The target is 6,7-dimethyl-8-ribityllumazine synthase from a Dehalococcoidia bacterium.

Target sequence: MTEIAPDSNGEGLRVCIVVAEWNAFVTHKLLEGAKSGLRENGVQSDDITIAWVPGSFEVPAATRWSAESGRFDAVIALGTVIKGETDHYEHIASQAAAGIMETSQATGVPVVFGVLTCETPEQALDRAGGTQGNKGEEAATAAIQMARLRQRLA

Starting minibinder sequence: MTERYRRALRRQTRHFARRDMPGVVRFIARYAREHDGDDETADFLIETFDELYPEEQAKAAAAN

This is the structural model for those sequences.
Amino acid sequence: MTEIAPDSNGEGLRVCIVVAEWNAFVTHKLLEGAKSGLRENGVQSDDITIAWVPGSFEVPAATRWSAESGRFDAVIALGTVIKGETDHYEHIASQAAAGIMETSQATGVPVVFGVLTCETPEQALDRAGGTQGNKGEEAATAAIQMARLRQRLA
Amino acid sequence: MTERYRRALRRQTRHFARRDMPGVVRFIARYAREHDGDDETADFLIETFDELYPEEQAKAAAAN
């Protein structure tokens, strides 16, 4: 029996962060968490690419372009959708998750879902560096671990 | 605070005005000041709110 332990060593990994500008107060906090998580685990700043998109609805497309490009070992998708700000709340959340899962399966490039879907701005902020940690930082750690796991299994 | 971030905050404040959700802007400004200690962002949100919601600012001032 062989057990592959989690490997958070990010040295040499190239990572793209796709981040939605919509709900910027939250998404900038998610982005800072992701950058911090990548750098703390050894990813070099020159190996981090940040791609801004208008909103969470556009995240899957840019994620797909990033993953298909062959330039990255992992992709982090960041965004925030708050109930009531759009009539498309549930549709956006579902489409973002489905598109990200499809991209990872189609390309073999890990794509980590860090799009918050919350009922209130406070809930979103709690998960973007508030009382419940930073989902961007968690996404960065997961991206590194998945990139390393892929290297071991491929 | 970068110009891109200012622009994003202004655009989103306009959207909340269109959807009759000024309370979200006020909450975010208070959070920036009280939780983050980020007076620059809080001041910018208040200034943007006053520019975009002059009627709401007049009501708030009269209530003081």
């Amino acid at each position: 029996m062989t057990e592959i332990a989690p490997d958070s060593n990010g040295e040499g990994l190239r990572v793209c962060i796709v981040v939605a500008e919509w709900n910027a107060f939250v998404t900038h906090k998610l982005l800072e968490g992701a950058k911090s998580g990548l750098r703390e685990n050894g990813v070099q700043s020159d190996d981090i690419t940040i791609a801004w998109v208008p909103g969470s609805f556009e995240v899957p497309a840019a994620t797909r372009w990033s993953a298909e490009s062959g330039r990255f070992d992992a992709v982090i998708a960041l965004g925030t959708v708050i109930k009531g700000e759009t009539d498309h709340y549930e549709h956006i959340a579902s489409q973002a998750a489905a598109g990200i899962m499809e991209t990872s399966q189609a390309t073999g490039v890990p794509v980590v879902f860090g799009v918050l879907t919350c009922e209130t701005p406070e809930q979103a902020l709690d998960r973007a560096g508030g009382t419940q940690g930073n989902k961007g930082e968690e996404a960065a750690t997961a991206a590194i671990q998945m990139a390393r796991l892929r290297q071991r299994l491929a | 605070m970068t110009e891109r971030y200012r622009r994003a905050l202004r655009r989103q404040t306009r959207h909340f005005a269109r959807r009759d959700m000024p309370g979200v802007v006020r909450f975010i400004a208070r959070y920036a000041r009280e939780h983050d200690g980020d007076d620059e962002t809080a001041d910018f949100l208040i200034e943007t709110f006053d520019e975009l919601y002059p009627e709401e600012q007049a009501k708030a001032a009269a209530a003081n």

All structures and binding outcomes here are computed predictions, and none comes from an experiment.

The first design carries E47D and E51R. Put simply, the pair is predicted to make the binder stick more tightly. Both positions lie on the binder's third helix, and neither holds a lasting contact with the target before or after. Elsewhere, binder Y31 and A32 stop touching the target's F25. The contacts do not explain the gain, but this design becomes the incumbent, the one on which further edits are made.

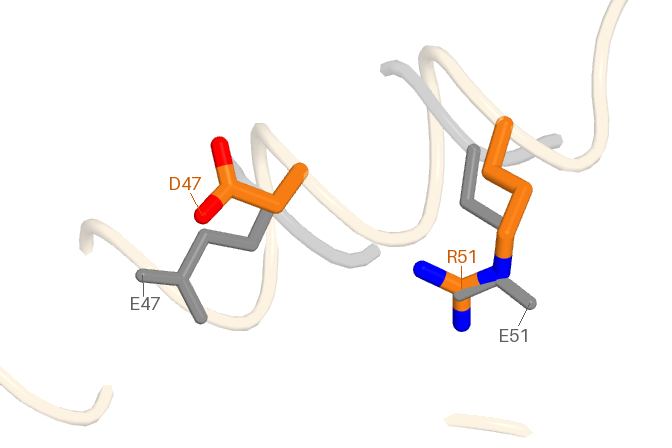
E47D and E51R, with old side chains in gray and new ones in orange; target residues, blue in close-ups, are too distant to appear here. Dashes in these pictures mark polar contacts in a single prediction; some don't hold up in repeat predictions, and the text doesn't count them.

For L9F with Q12M, both on the first helix, predicted affinity is severely compromised. In the incumbent, L9 only grazes the target's A24 and F25, while Q12 rests against target W22 and N23 and hydrogen-bonds to the backbone and side chain of N23. The variant has no reliable modelled position on the target. Methionine lacks glutamine's amide, a plausible cause, though the larger residue at position 9 may contribute. Neither edit is kept.

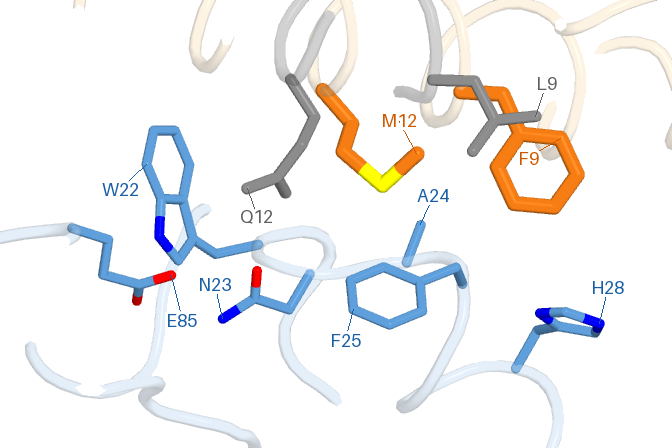
Q12M and L9F beside target W22, N23, A24 and F25.

In terms of predicted binding, Y5Q with Y31W is a long step backward from the incumbent. Y5, on the first helix, lies across the target's A24, F25 and H28; glutamine keeps only H28, to which it adds a hydrogen bond. On the second helix, Y31 touches target L125, and tryptophan extends that reach to F25, D126 and G130. Binder R11, R19 and V24 also gain contacts. Losing the Y5 ring may outweigh all these additions, or the tryptophan may itself fit poorly.

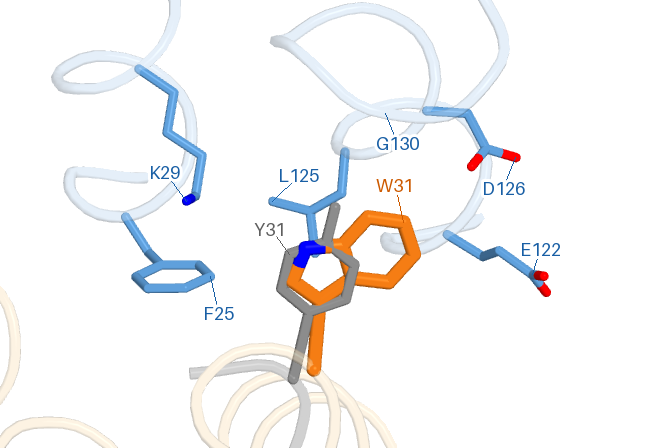
Y31W among target F25, L125, D126 and G130.

Given H15F and F16W, neighbours on the first helix, predicted binding rises. H15 leans on the target's W22 and hydrogen-bonds to the backbone of E85; phenylalanine gives up that bond and packs against both residues. At position 16, the contact shifts from target E85 to F25. Pairing each binder ring with a target ring may bury more nonpolar surface, although the separate contributions are unknown. Both edits join the incumbent.

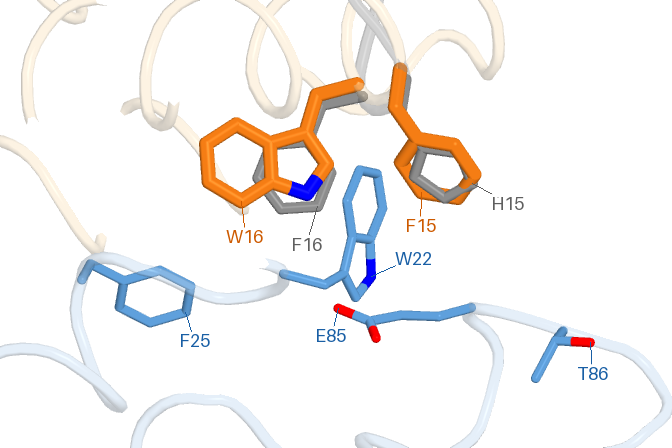
H15F and F16W with target W22, F25, E85 and T86.

The modelled grip of the Y5R, L9P variant loosens sharply. In the incumbent, these first-helix residues both touch the target's F25, and Y5 also covers A24 and H28. No dependable bound structure emerges for the variant. Arginine puts a flexible, charged chain in place of a flat ring, and proline tends to disrupt a helix, so either could account for the loss.

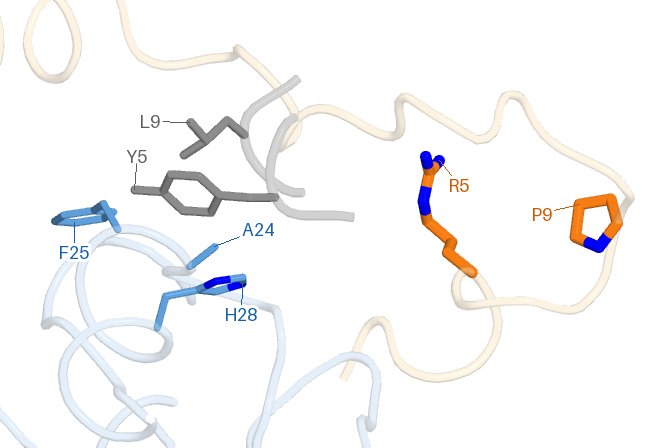
Y5R and L9P, laid onto the incumbent's pose, near target A24, F25 and H28.

With R4N and Y5E, the binder is expected to bind far less avidly. R4, near the start of the first helix, forms a salt bridge with the target's E21 and rests on W52. Asparagine is shorter and uncharged, while glutamate seems a poor substitute for the Y5 ring against target A24, F25 and H28. This reasoning rests on the old contacts, since the variant cannot be placed with confidence.

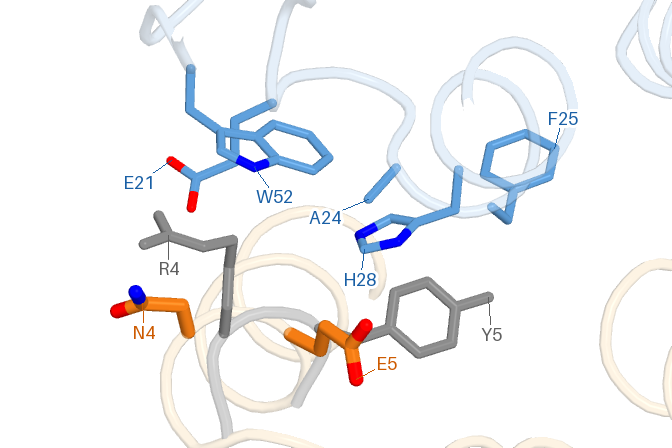
Y5E and R4N with target E21, A24, F25, H28 and W52.

The next design combines W16V and I28E, which are predicted to make the binder stick much less tightly. W16 and I28 meet the target's F25 from the first and second helices respectively. The new contacts are uncertain, but valine offers much less surface than tryptophan, and glutamate would bring a charge against a nonpolar ring. Both probably weaken the hydrophobic cover around F25.

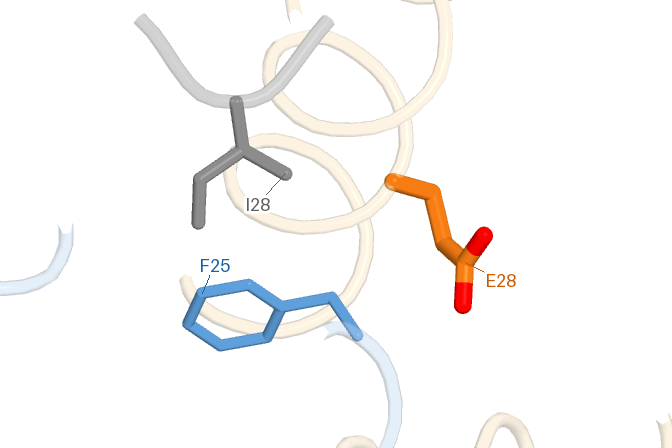
I28E, superimposed on the incumbent's pose, next to target F25.

For Y5I with Q12S, computed affinity is heavily compromised, and the binder finds no convincing placement. Isoleucine keeps position 5 hydrophobic but lacks the broad face that tyrosine presents to target A24, F25 and H28. Serine keeps position 12 polar but may be too short to reach target N23. Preserving the general chemical character of both residues appears insufficient.

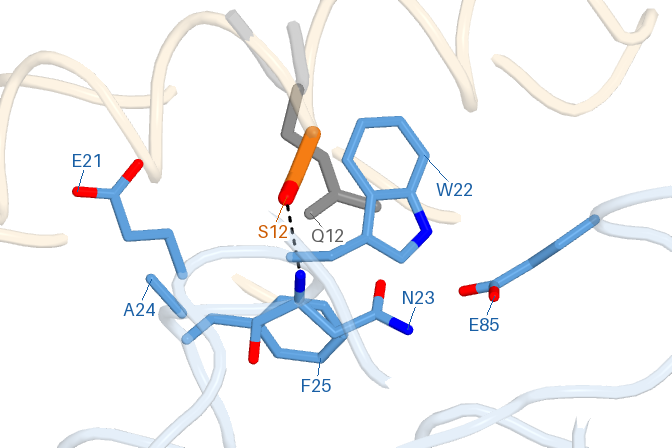
Q12S with target W22, N23 and their neighbours.

L9F with Q12W is, in predicted binding, a major setback relative to the incumbent. F9 touches the target's F25 as leucine does. W12 retains the packing against target W22 and N23 and a hydrogen bond to N23, but loses the bond to that residue's backbone. Binder W16 gains contact with target G84 and E85, while Y5 leaves target F25 and R19 loses its bond to the G84 backbone. The added bulk seems to shift the first helix away from its favored fit.

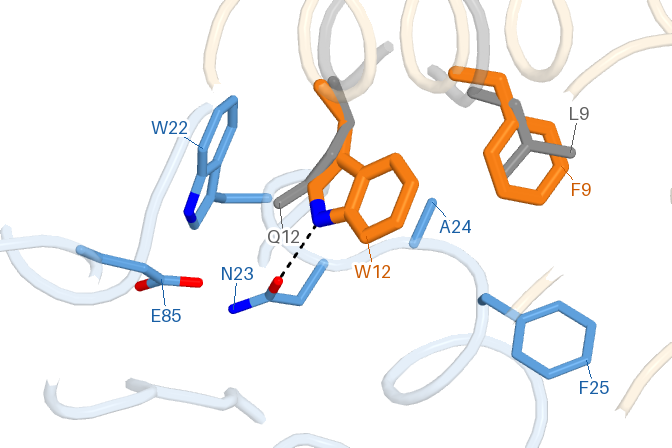
Q12W and L9F alongside target W22, N23, A24, F25 and E85.

Given R4F and Q12M, predicted binding drops steeply. Phenylalanine at position 4 might in principle pack against the target's W52, but it cannot replace arginine's salt bridge to E21. Likewise, methionine is close to glutamine in size but cannot reproduce its hydrogen bonds to target N23. With no trustworthy structure for the variant, the loss of these polar anchors remains a likely explanation only.

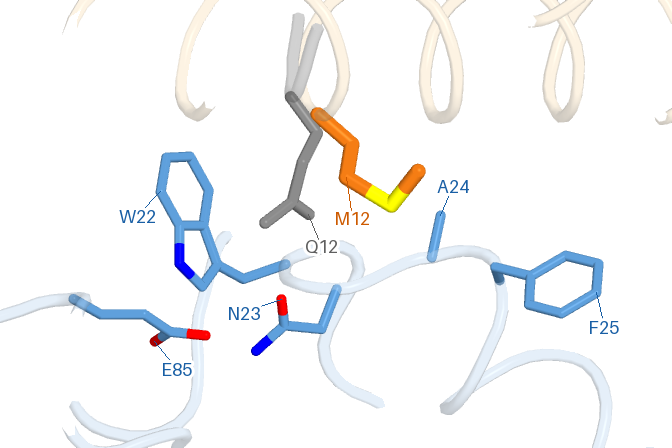
Q12M near target W22, N23, A24 and F25.

The predicted grip of the L9Q, Q12V variant slackens greatly, and its position on the target is unresolved. The edits put a polar amide where leucine meets target F25, and a short nonpolar branch where glutamine bonds to target N23. Each looks mismatched to its partner, and valine is also less favorable in a helix.

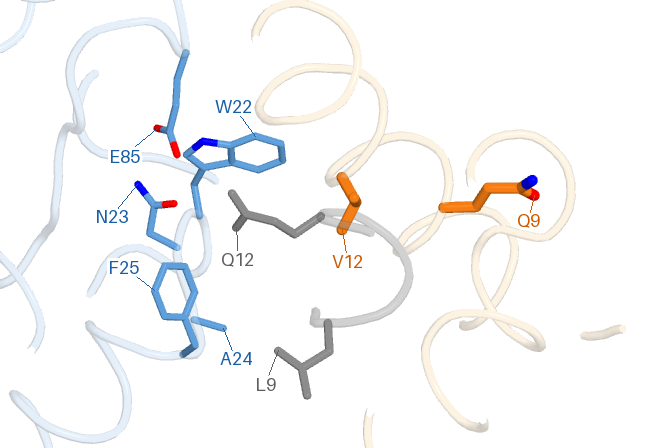
Q12V and L9Q, overlaid on the incumbent's pose, with target W22, N23 and F25.

With Y5Q and Y31F, the model suggests much less avid binding and offers no reliable complex. Y31F is conservative, removing only the hydroxyl from a ring that touches target L125. Y5Q removes the ring that spans target A24, F25 and H28. Since Y5Q fares badly with either tryptophan or phenylalanine at position 31, it is the stronger suspect, although it has not been tested alone.

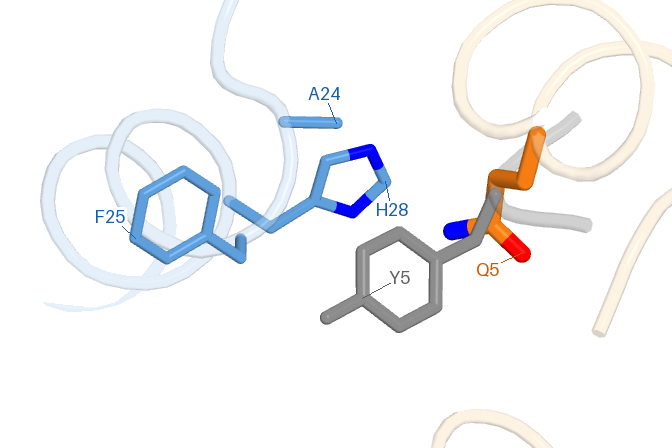
Y5Q facing target A24, F25 and H28.

Together, L9F and R19L are predicted to make the binder hold the target far less tightly. R19, toward the end of the first helix, hydrogen-bonds to the backbone of the target's loop residue G84, which a leucine side chain cannot do. Phenylalanine at position 9 may also crowd target F25. The modelled complex is too uncertain to distinguish these possibilities.

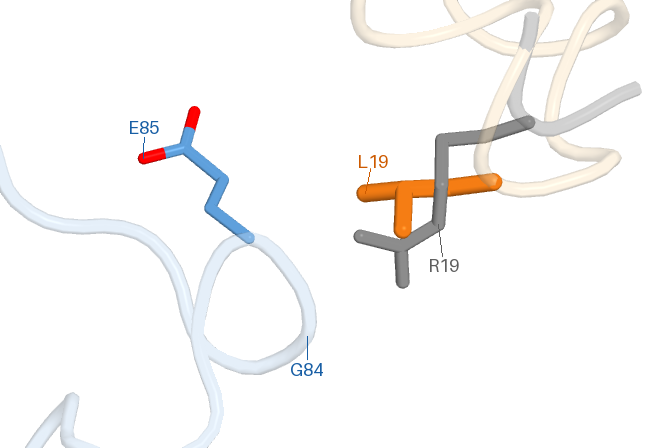
R19L beside target G84 and E85.

For L9V with R11I, expected affinity is badly compromised. In the incumbent, L9 contacts target F25, while R11 lies against target W22 and hydrogen-bonds to the backbone of P54. No clear binding arrangement emerges for the variant. Both replacements are shorter and branch close to the backbone, so they may fall short of these partners, and isoleucine has no side-chain donor for the hydrogen bond.

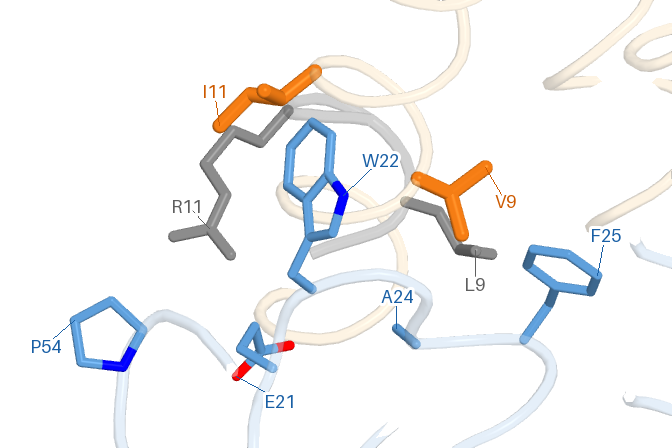
R11I and L9V with target E21, W22, F25 and P54.

In terms of computed binding, R4K with F15N is a step backward from the incumbent. Lysine keeps the salt bridge to target E21 but loses arginine's contact with W52. N15 still touches target W22 and trades packing against E85 for a backbone hydrogen bond, much like the original histidine. Binder R11, W16 and R19 gain contacts, while Y5 loses target F25. The new interactions apparently do not repay the lost packing, and the incumbent stays.

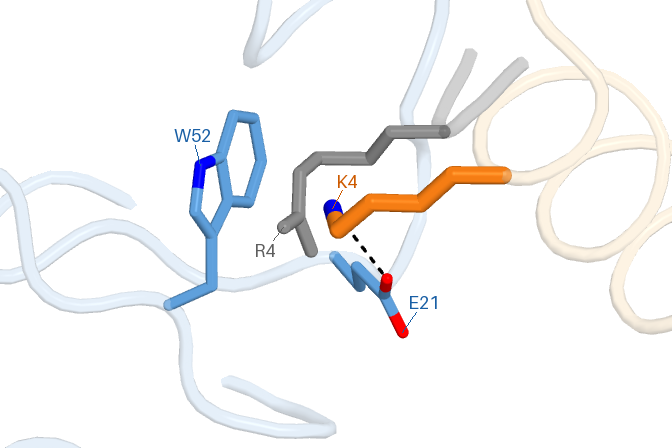
R4K with target E21 and W52.

Given T13L and F15W, modelled binding rises. Position 13, on the first helix, has no persistent target contact as either residue, though leucine generally favors a helix more than threonine does. W15 packs against target W22 and E85 just as phenylalanine does, with a larger ring. The gain could reflect a steadier helix, broader packing or both; the unchanged contact partners do not settle it. Both edits are carried forward.

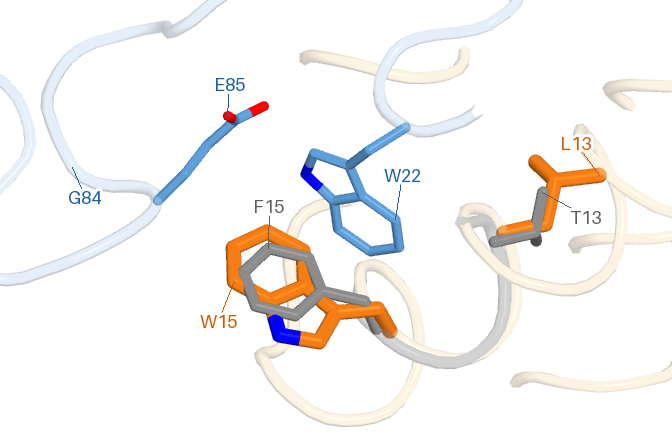
F15W and T13L with target W22, G84 and E85.

The computed grip of the L9F, F27D variant loosens drastically. F27, on the second helix, rests against the target's P121 and E122; aspartate gives up that packing and puts a negative charge near E122, where repulsion is likely. F9 reaches target A24 as well as F25, while binder Y5 loses both and picks up target W52, as though displaced. Binder I28 and Y31 gain contacts with target P121 and E122 respectively, apparently without compensating. Neither edit is kept.

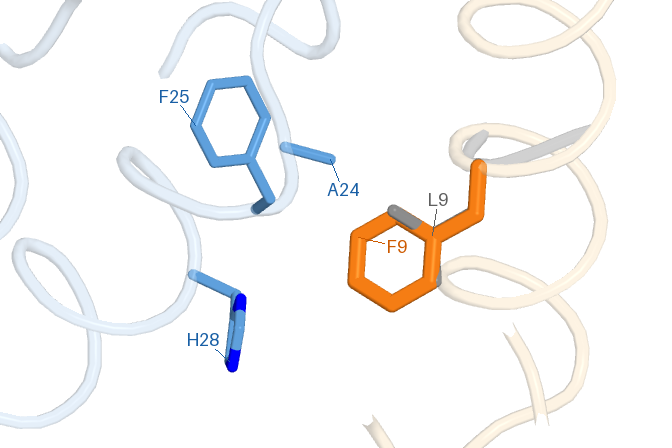
L9F near target A24, F25 and H28.

The best design overall is the incumbent carrying T13L, H15W, F16W, E47D and E51R relative to the start. It is predicted to bind far better than the starting design, and its interface is modelled with confidence.

Final sequence: MTERYRRALRRQLRWWARRDMPGVVRFIARYAREHDGDDETADFLIDTFDRLYPEEQAKAAAAN

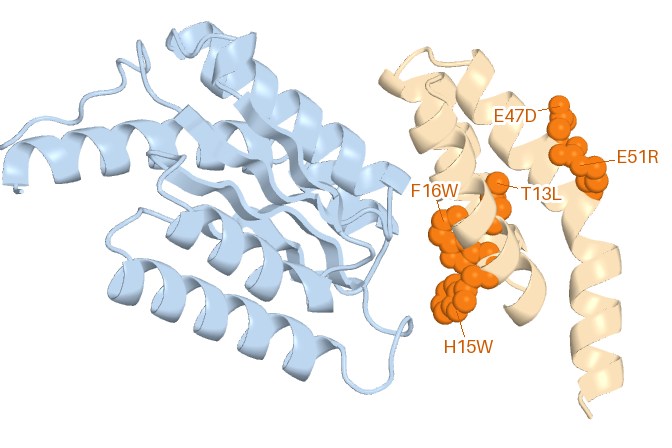
The final complex, with the target in pale blue, the binder in pale orange and side chains that differ from the start as orange spheres.

The predictions favor a binder that covers the target's F25 and W22 with aromatic and aliphatic side chains. Binder Y5, L9, W16 and I28 surround F25, with Y5 also spanning target A24 and H28. Binder R11, Q12 and W15 meet W22, and the best design has tryptophan at both 15 and 16. On the second helix, the rings of F27 and Y31 extend the interface to target P121, E122 and L125.

The favored polar contacts are specific: glutamine at 12 for the backbone and side chain of target N23, and arginine at 4 for both the charge of target E21 and the ring of W52. Binder D36 also forms a salt bridge with target K29, though no edit tests it. L13, D47 and R51 accompany predicted gains without steady target contacts.

Because the edits come in pairs, individual preferences remain inferences. Still, every design that replaces Y5, L9 or Q12 fares far worse, so the predictions favor keeping all three. They also argue against proline in the first helix, acidic residues at 5, 27 or 28, and nonpolar replacements for the arginines at 4, 11 and 19.